A binder for this site on the DUF971 domain-containing protein from Myxococcota has to satisfy several kinds of chemistry at once: a strand edge with open backbone hydrogen bonds, exposed aromatic rings, and loops that mix small polar residues with charged ones.

The target sequence is: MSETIQPVEIHAPQGAQRLEIVWEDGVRAGYSHRVLRGFCPCAKCQGHQGPIQWLEYIEAYPPEKLLIDEIFEVGSYAIGFKFSDGHSTGIYRYGLLRALTGLEGRSFEQLRTVSFER

The starting design is a 94-residue minibinder: DIYLNPNSREARERRRRYLQQGNPEYMAETVYDMMDMYRKGGGDLAKYPATRQDVRDVLEAFQRMSPAKKRAVAAMLPGYTPADIERFLERALQ

Predicted complex (target, then binder):
Amino acid sequence: MSETIQPVEIHAPQGAQRLEIVWEDGVRAGYSHRVLRGFCPCAKCQGHQGPIQWLEYIEAYPPEKLLIDEIFEVGSYAIGFKFSDGHSTGIYRYGLLRALTGLEGRSFEQLRTVSFER
Amino acid sequence: DIYLNPNSREARERRRRYLQQGNPEYMAETVYDMMDMYRKGGGDLAKYPATRQDVRDVLEAFQRMSPAKKRAVAAMLPGYTPADIERFLERALQ
Repeated sequence: MSETIQPVEIHAPQGAQRLEIVWEDGVRAGYSHRVLRGFCPCAKCQGHQGPIQWLEYIEAYPPEKLLIDEIFEVGSYAIGFKFSDGHSTGIYRYGLLRALTGLEGRSFEQLRTVSFER
Repeated sequence: DIYLNPNSREARERRRRYLQQGNPEYMAETVYDMMDMYRKGGGDLAKYPATRQDVRDVLEAFQRMSPAKKRAVAAMLPGYTPADIERFLERALQ
């Protein structure tokens, strides 16, 4: 896994309820707001140790609690989101974001079975 | 719509502004993330995703925080005093 994979463009269209990333290797990917929020890596969500796992309580969120109100850069290696549920503590290293590619549209049962390294 | 080009000069300035706001929760998450990278890289900068400039920016922002805010950050990082956090950031910068 290259920890140096970089996005060249990050876009959150208001109406689409998805984040779009163009990666430097030419991959173009979409990420649902629910998947991003449900794999939030922050210590409040995941504790200080262990893999990043699906947060089951996010399954019950209505779409209006999953809006992305703000995206902010964290160093040269990550971004954070301010979600409409008030949560803003996640630091999504670009390697994590890239690893989330392909999860858009997965069922909750499928999401419960995957995990990611910090 | 929200749109970012993370490689722009504007993105670098935005990153600095967020750090300089002095939010203890954001700082604690950032420091914890750097500690995790440093540990996993065995102290080898070639294995970090964060750059030396990223570490310098965090150190400078932490140093500018009030003593009360520094203590709030440390409270979110069990086992670390404000002095321990500063020493870690200085070491990671070297």

All structures and binding outcomes described here come from computation, not measurement.

The binder's short strand pairs with the backbone of target I10 and A12, and its first helix lies against target F72, E73 and G75. Its second helix reaches target K44, H48 and R93, while the following loop and third helix cover target S76 and Y77. Each design mutates the parent, meaning the best binder so far, and only mutations that improve on it are carried forward.

The first design models R15->L + M34->L, which appears to impair binding. In the first helix, R15 packs against target E73 and G75 and hydrogen-bonds to the G75 backbone. Leucine cannot make that bond and rests on target V74, while the neighboring salt bridge from binder R14 to target E73 disappears. Position 34 only grazes target Y77 with either residue. The lost polar contacts are a plausible cause, but neither mutation is tested alone.

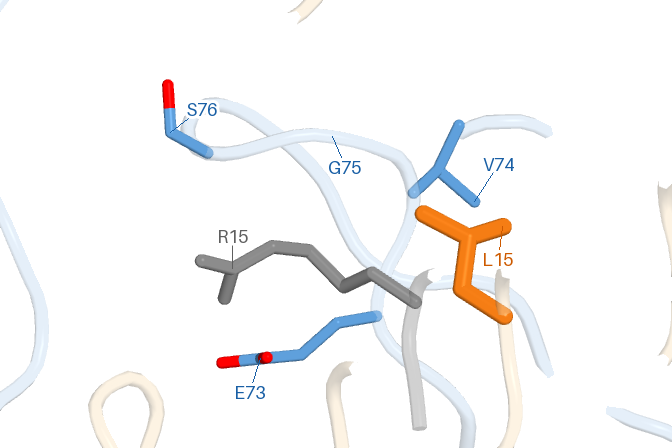
R15->L beside target E73, V74, G75 and S76, with the old side chain in gray, the new one in orange and target residues in blue. Throughout, dashed lines are the polar contacts of just the one model drawn; the text counts only contacts that most of the models share.

The complex bearing N7->R is likely no different in strength from the parent's. The loop asparagine skims target Q6 and P7, whereas arginine reaches target E24 to form a salt bridge. The cost of removing water from both charges may cancel their attraction.

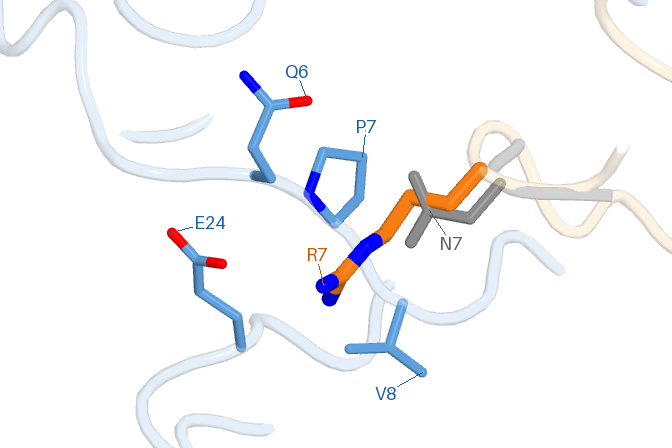
N7->R with target Q6, P7, V8 and E24.

Predicted affinity following M76->T turns out about the same. This fourth-helix position has only marginal contact with target H48 before and after, so a shorter, more polar side chain probably has little to disturb.

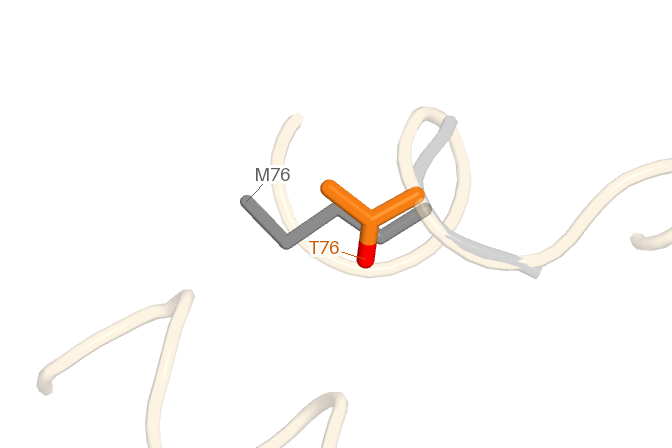
M76->T, with no target residue close enough to be drawn.

Modeling Y18->F appears to leave binding unaffected. Either ring packs from the first helix against target F72, which suggests that the hydroxyl is dispensable.

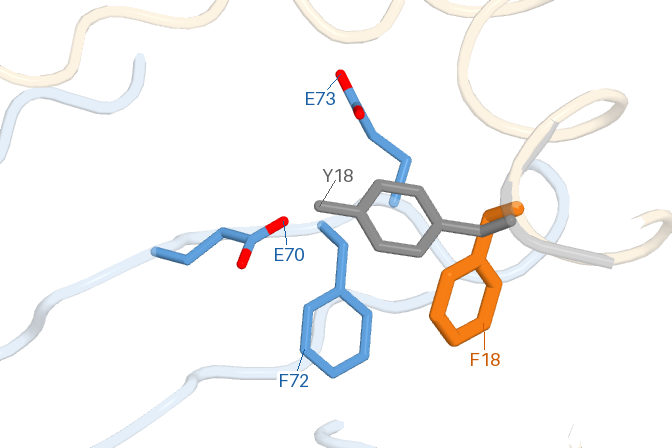
Y18->F near target E70, F72 and E73.

With Y3->F, the complex is likely about as tight as before. This strand residue keeps its packing on target H11 and adds contact with target E9, but the less polar ring brings no evident advantage.

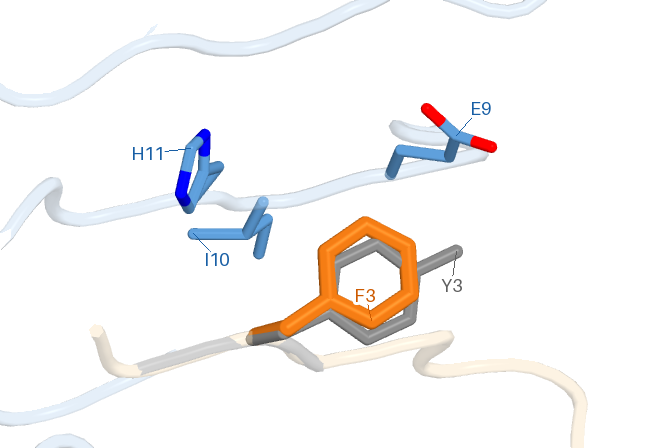
Y3->F alongside target E9, I10 and H11.

Computed affinity after K40->Y is essentially unchanged. In the second helix, K40 sits near the like charge of target R93 but also hydrogen-bonds to the backbone of target R118. Tyrosine makes no lasting contact, so relief of the repulsion may be offset by loss of the bond.

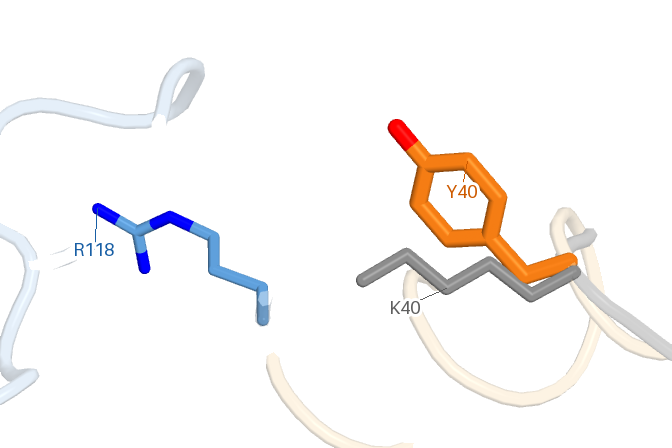
K40->Y near target R118.

The next design carries M37->Q and shows no clear change in modeled binding. Glutamine preserves this second-helix position's packing against target Y77 and R93 and adds a hydrogen bond to Y77. Among other shifts, binder D54 stops packing on that ring, so gains and losses may balance.

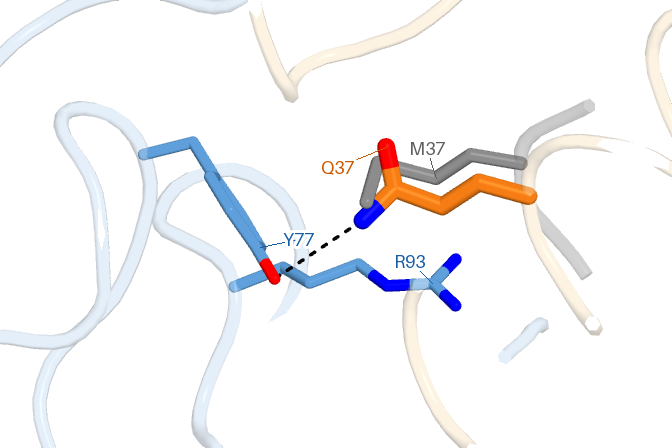
M37->Q with target Y77 and R93.

The complex bearing D33->Y is likely looser than the parent's. From the second helix, D33 forms a salt bridge and a backbone hydrogen bond with target R93, hydrogen-bonds to target Y77 and packs on target I91. The tyrosine design cannot be placed reliably, so its contacts are unknown. A bulky neutral ring is presumably a poor substitute for a compact carboxylate beside arginine.

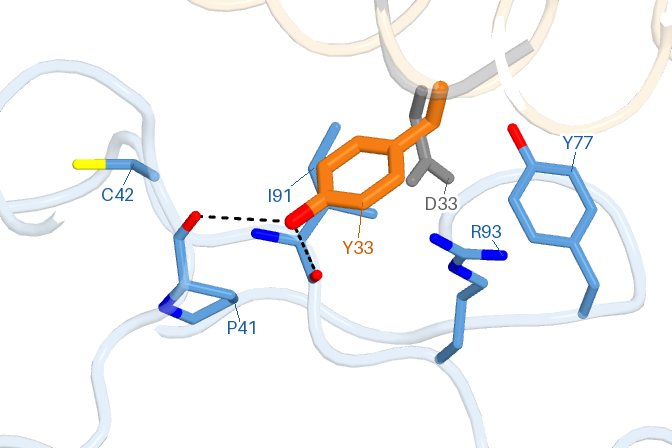
D33->Y among target P41, C42, Y77, I91 and R93.

Predicted affinity following N5->D + A50->T stays level. Binder position 5 loses a faint contact with target V8, while threonine packs on target Y77 as alanine does. The loop at position 50 seems to tolerate a slightly larger neutral residue, at least in this pairing.

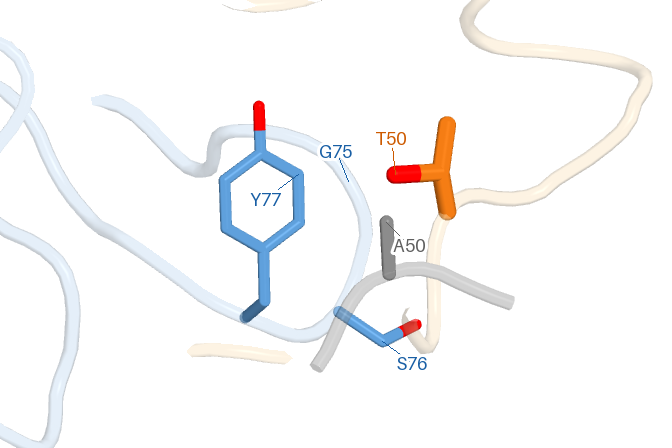
A50->T beside target G75, S76 and Y77.

Modeled next is Q21->M, which appears to enhance binding, and this design becomes the parent. Neither residue holds a steady target contact from this first-helix position, and binder Y26 loses its packing on target V74. The contacts do not explain the gain, although methionine's good fit to helices and greater hydrophobicity could contribute.

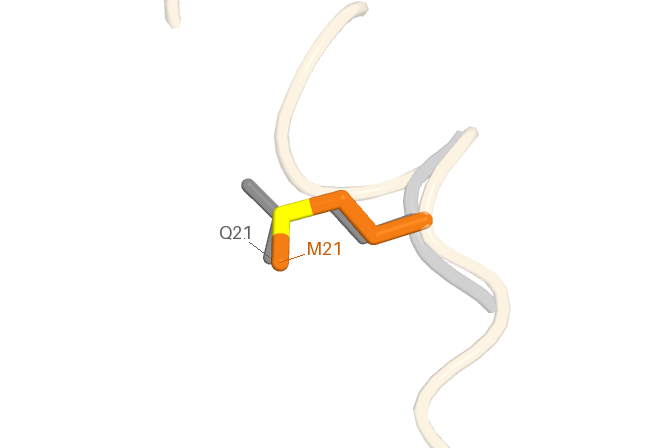
Q21->M, with no target residue near enough to be shown.

Adding A50->E likely gives a far looser complex. Alanine lies against target Y77, whereas no dependable bound arrangement emerges for the glutamate design. Since threonine is tolerated here, the likely difficulty is fitting a longer, charged side chain against the ring.

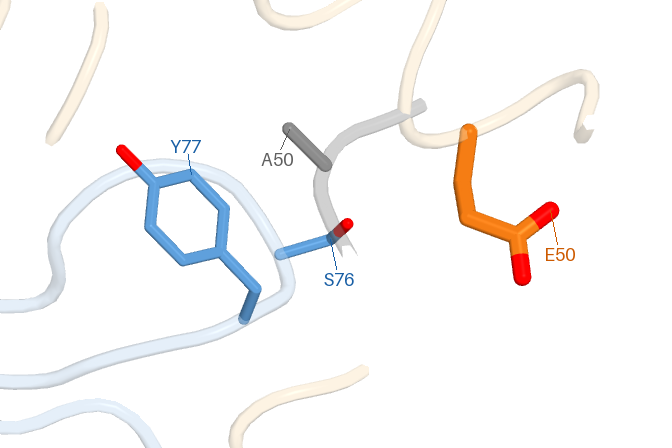
A50->E laid onto the parent's pose, with target S76 and Y77.

Predicted affinity following P49->G turns out much higher, and the mutation joins M21 in the parent. Proline's packing on target Y77 gives way to a hydrogen bond from the glycine backbone to target S76. Elsewhere, binder Y3 gains a hydrogen bond to target E9, and binder D33 loses its bond to target Y77. Glycine allows backbone angles that proline forbids, which may let the loop settle more closely onto the target.

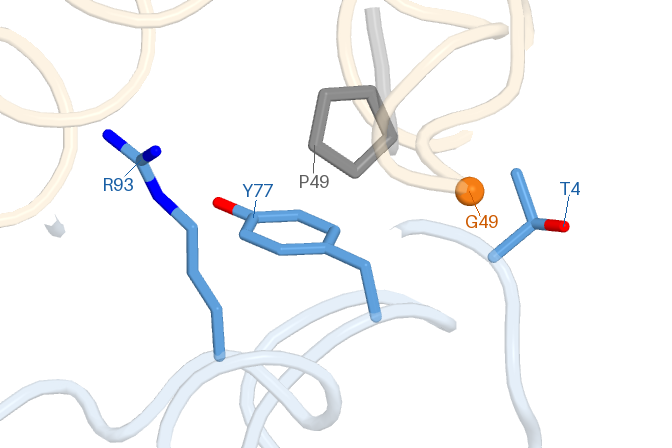
P49->G with target T4, Y77 and R93.

In the model, Y26->H appears to make little difference to binding. Histidine retains this second-helix position's packing on target F72, S88 and T89 and its hydrogen bond to S88, adding another to that serine's backbone. Either polar ring seems adequate.

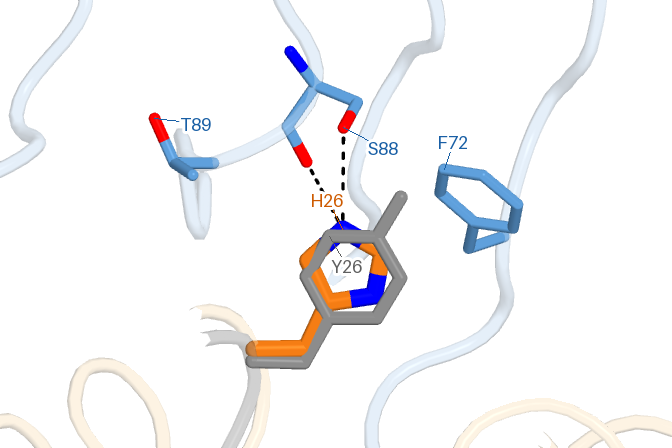
Y26->H near target F72, S88 and T89.

The binder bearing T51->Q likely forms a looser complex than the parent. Both loop residues only brush target S76. Binder R14 and E29 lose packing on target E73 and I91, respectively, while binder D33 regains its bond to target Y77. The local contacts offer no explanation, and an indirect effect on loop shape is possible.

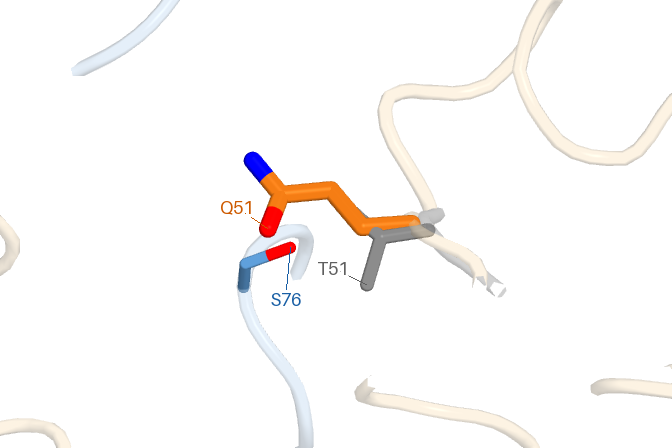
T51->Q beside target S76.

Computed affinity after D1->G + N7->R is higher, and both mutations are carried forward. The terminal aspartate packs on target P13 and Q14, which glycine merely skims. R7 lies at the edge of contact with target Q6 and E24, without the earlier salt bridge. The added net positive charge may suit the target's nearby acidic residues. N7->R alone is neutral on an earlier parent, but D1->G is never tested alone, so the gain belongs to the pair.

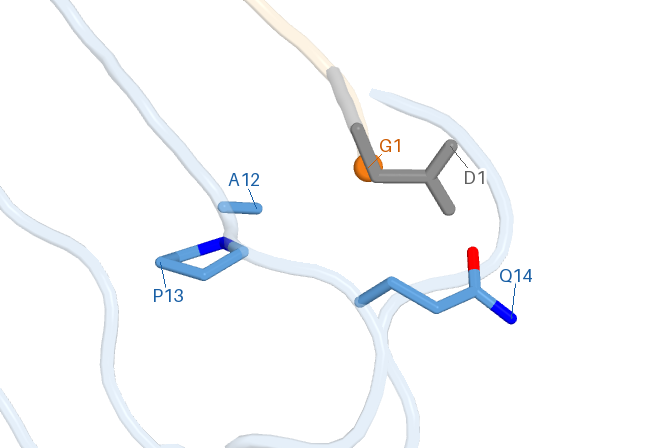
D1->G with target A12, P13 and Q14.

Modeling G49->Y appears to impair binding severely. Tyrosine keeps the backbone hydrogen bond to target S76 and adds packing on target T4, I5 and Q6, but binder Y48 loses contact with target E3, as does binder P6 with target I10. That hydrogen bond is evidently not sufficient. Glycine's advantage over both proline and tyrosine more probably lies in its small size or flexibility.

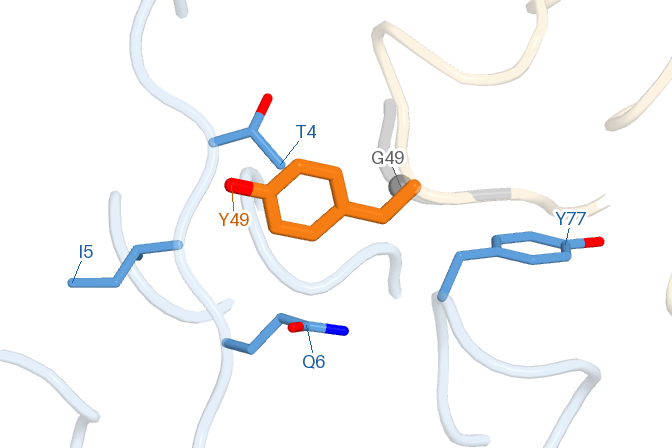
G49->Y among target T4, I5, Q6 and Y77.

The best design overall carries D1->G + N7->R + Q21->M + P49->G and is predicted to bind far better than the starting design. Its interface is modeled with confidence, and M21 now packs against target F72, a possible clue to that mutation's benefit.

Its sequence is: GIYLNPRSREARERRRRYLQMGNPEYMAETVYDMMDMYRKGGGDLAKYGATRQDVRDVLEAFQRMSPAKKRAVAAMLPGYTPADIERFLERALQ

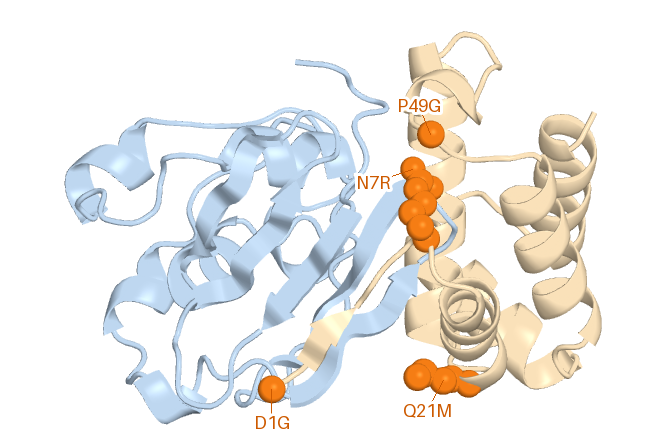
The final complex, with the target in pale blue, the binder in pale orange and the side chains that differ from the start as orange spheres.

The predictions favor a binder that pairs with the target strand through hydrophobic I2 and L4, covers target F72 with rings at positions 18 and 26 and methionine at 21, and meets target R93 with a compact acid at 33. The modeled interface also rests on binder residues never mutated here: R14, E25 and D36 form salt bridges with target E73, K44 and R93, respectively, while E29, Y32 and D54 hydrogen-bond to target A43, H48 and S76. Beside target S76 and Y77, the preference is for small loop residues, with glycine at 49, alanine or perhaps threonine at 50, and threonine at 51. Glycine at 1 and arginine at 7 are favored together.

The predictions argue against proline or a large ring at 49, glutamate at 50, glutamine at 51, tyrosine at 33, and paired leucines at 15 and 34. An extra hydrogen bond or salt bridge does not by itself raise expected affinity, and the largest predicted gain comes from removing a side chain in the loop facing target S76.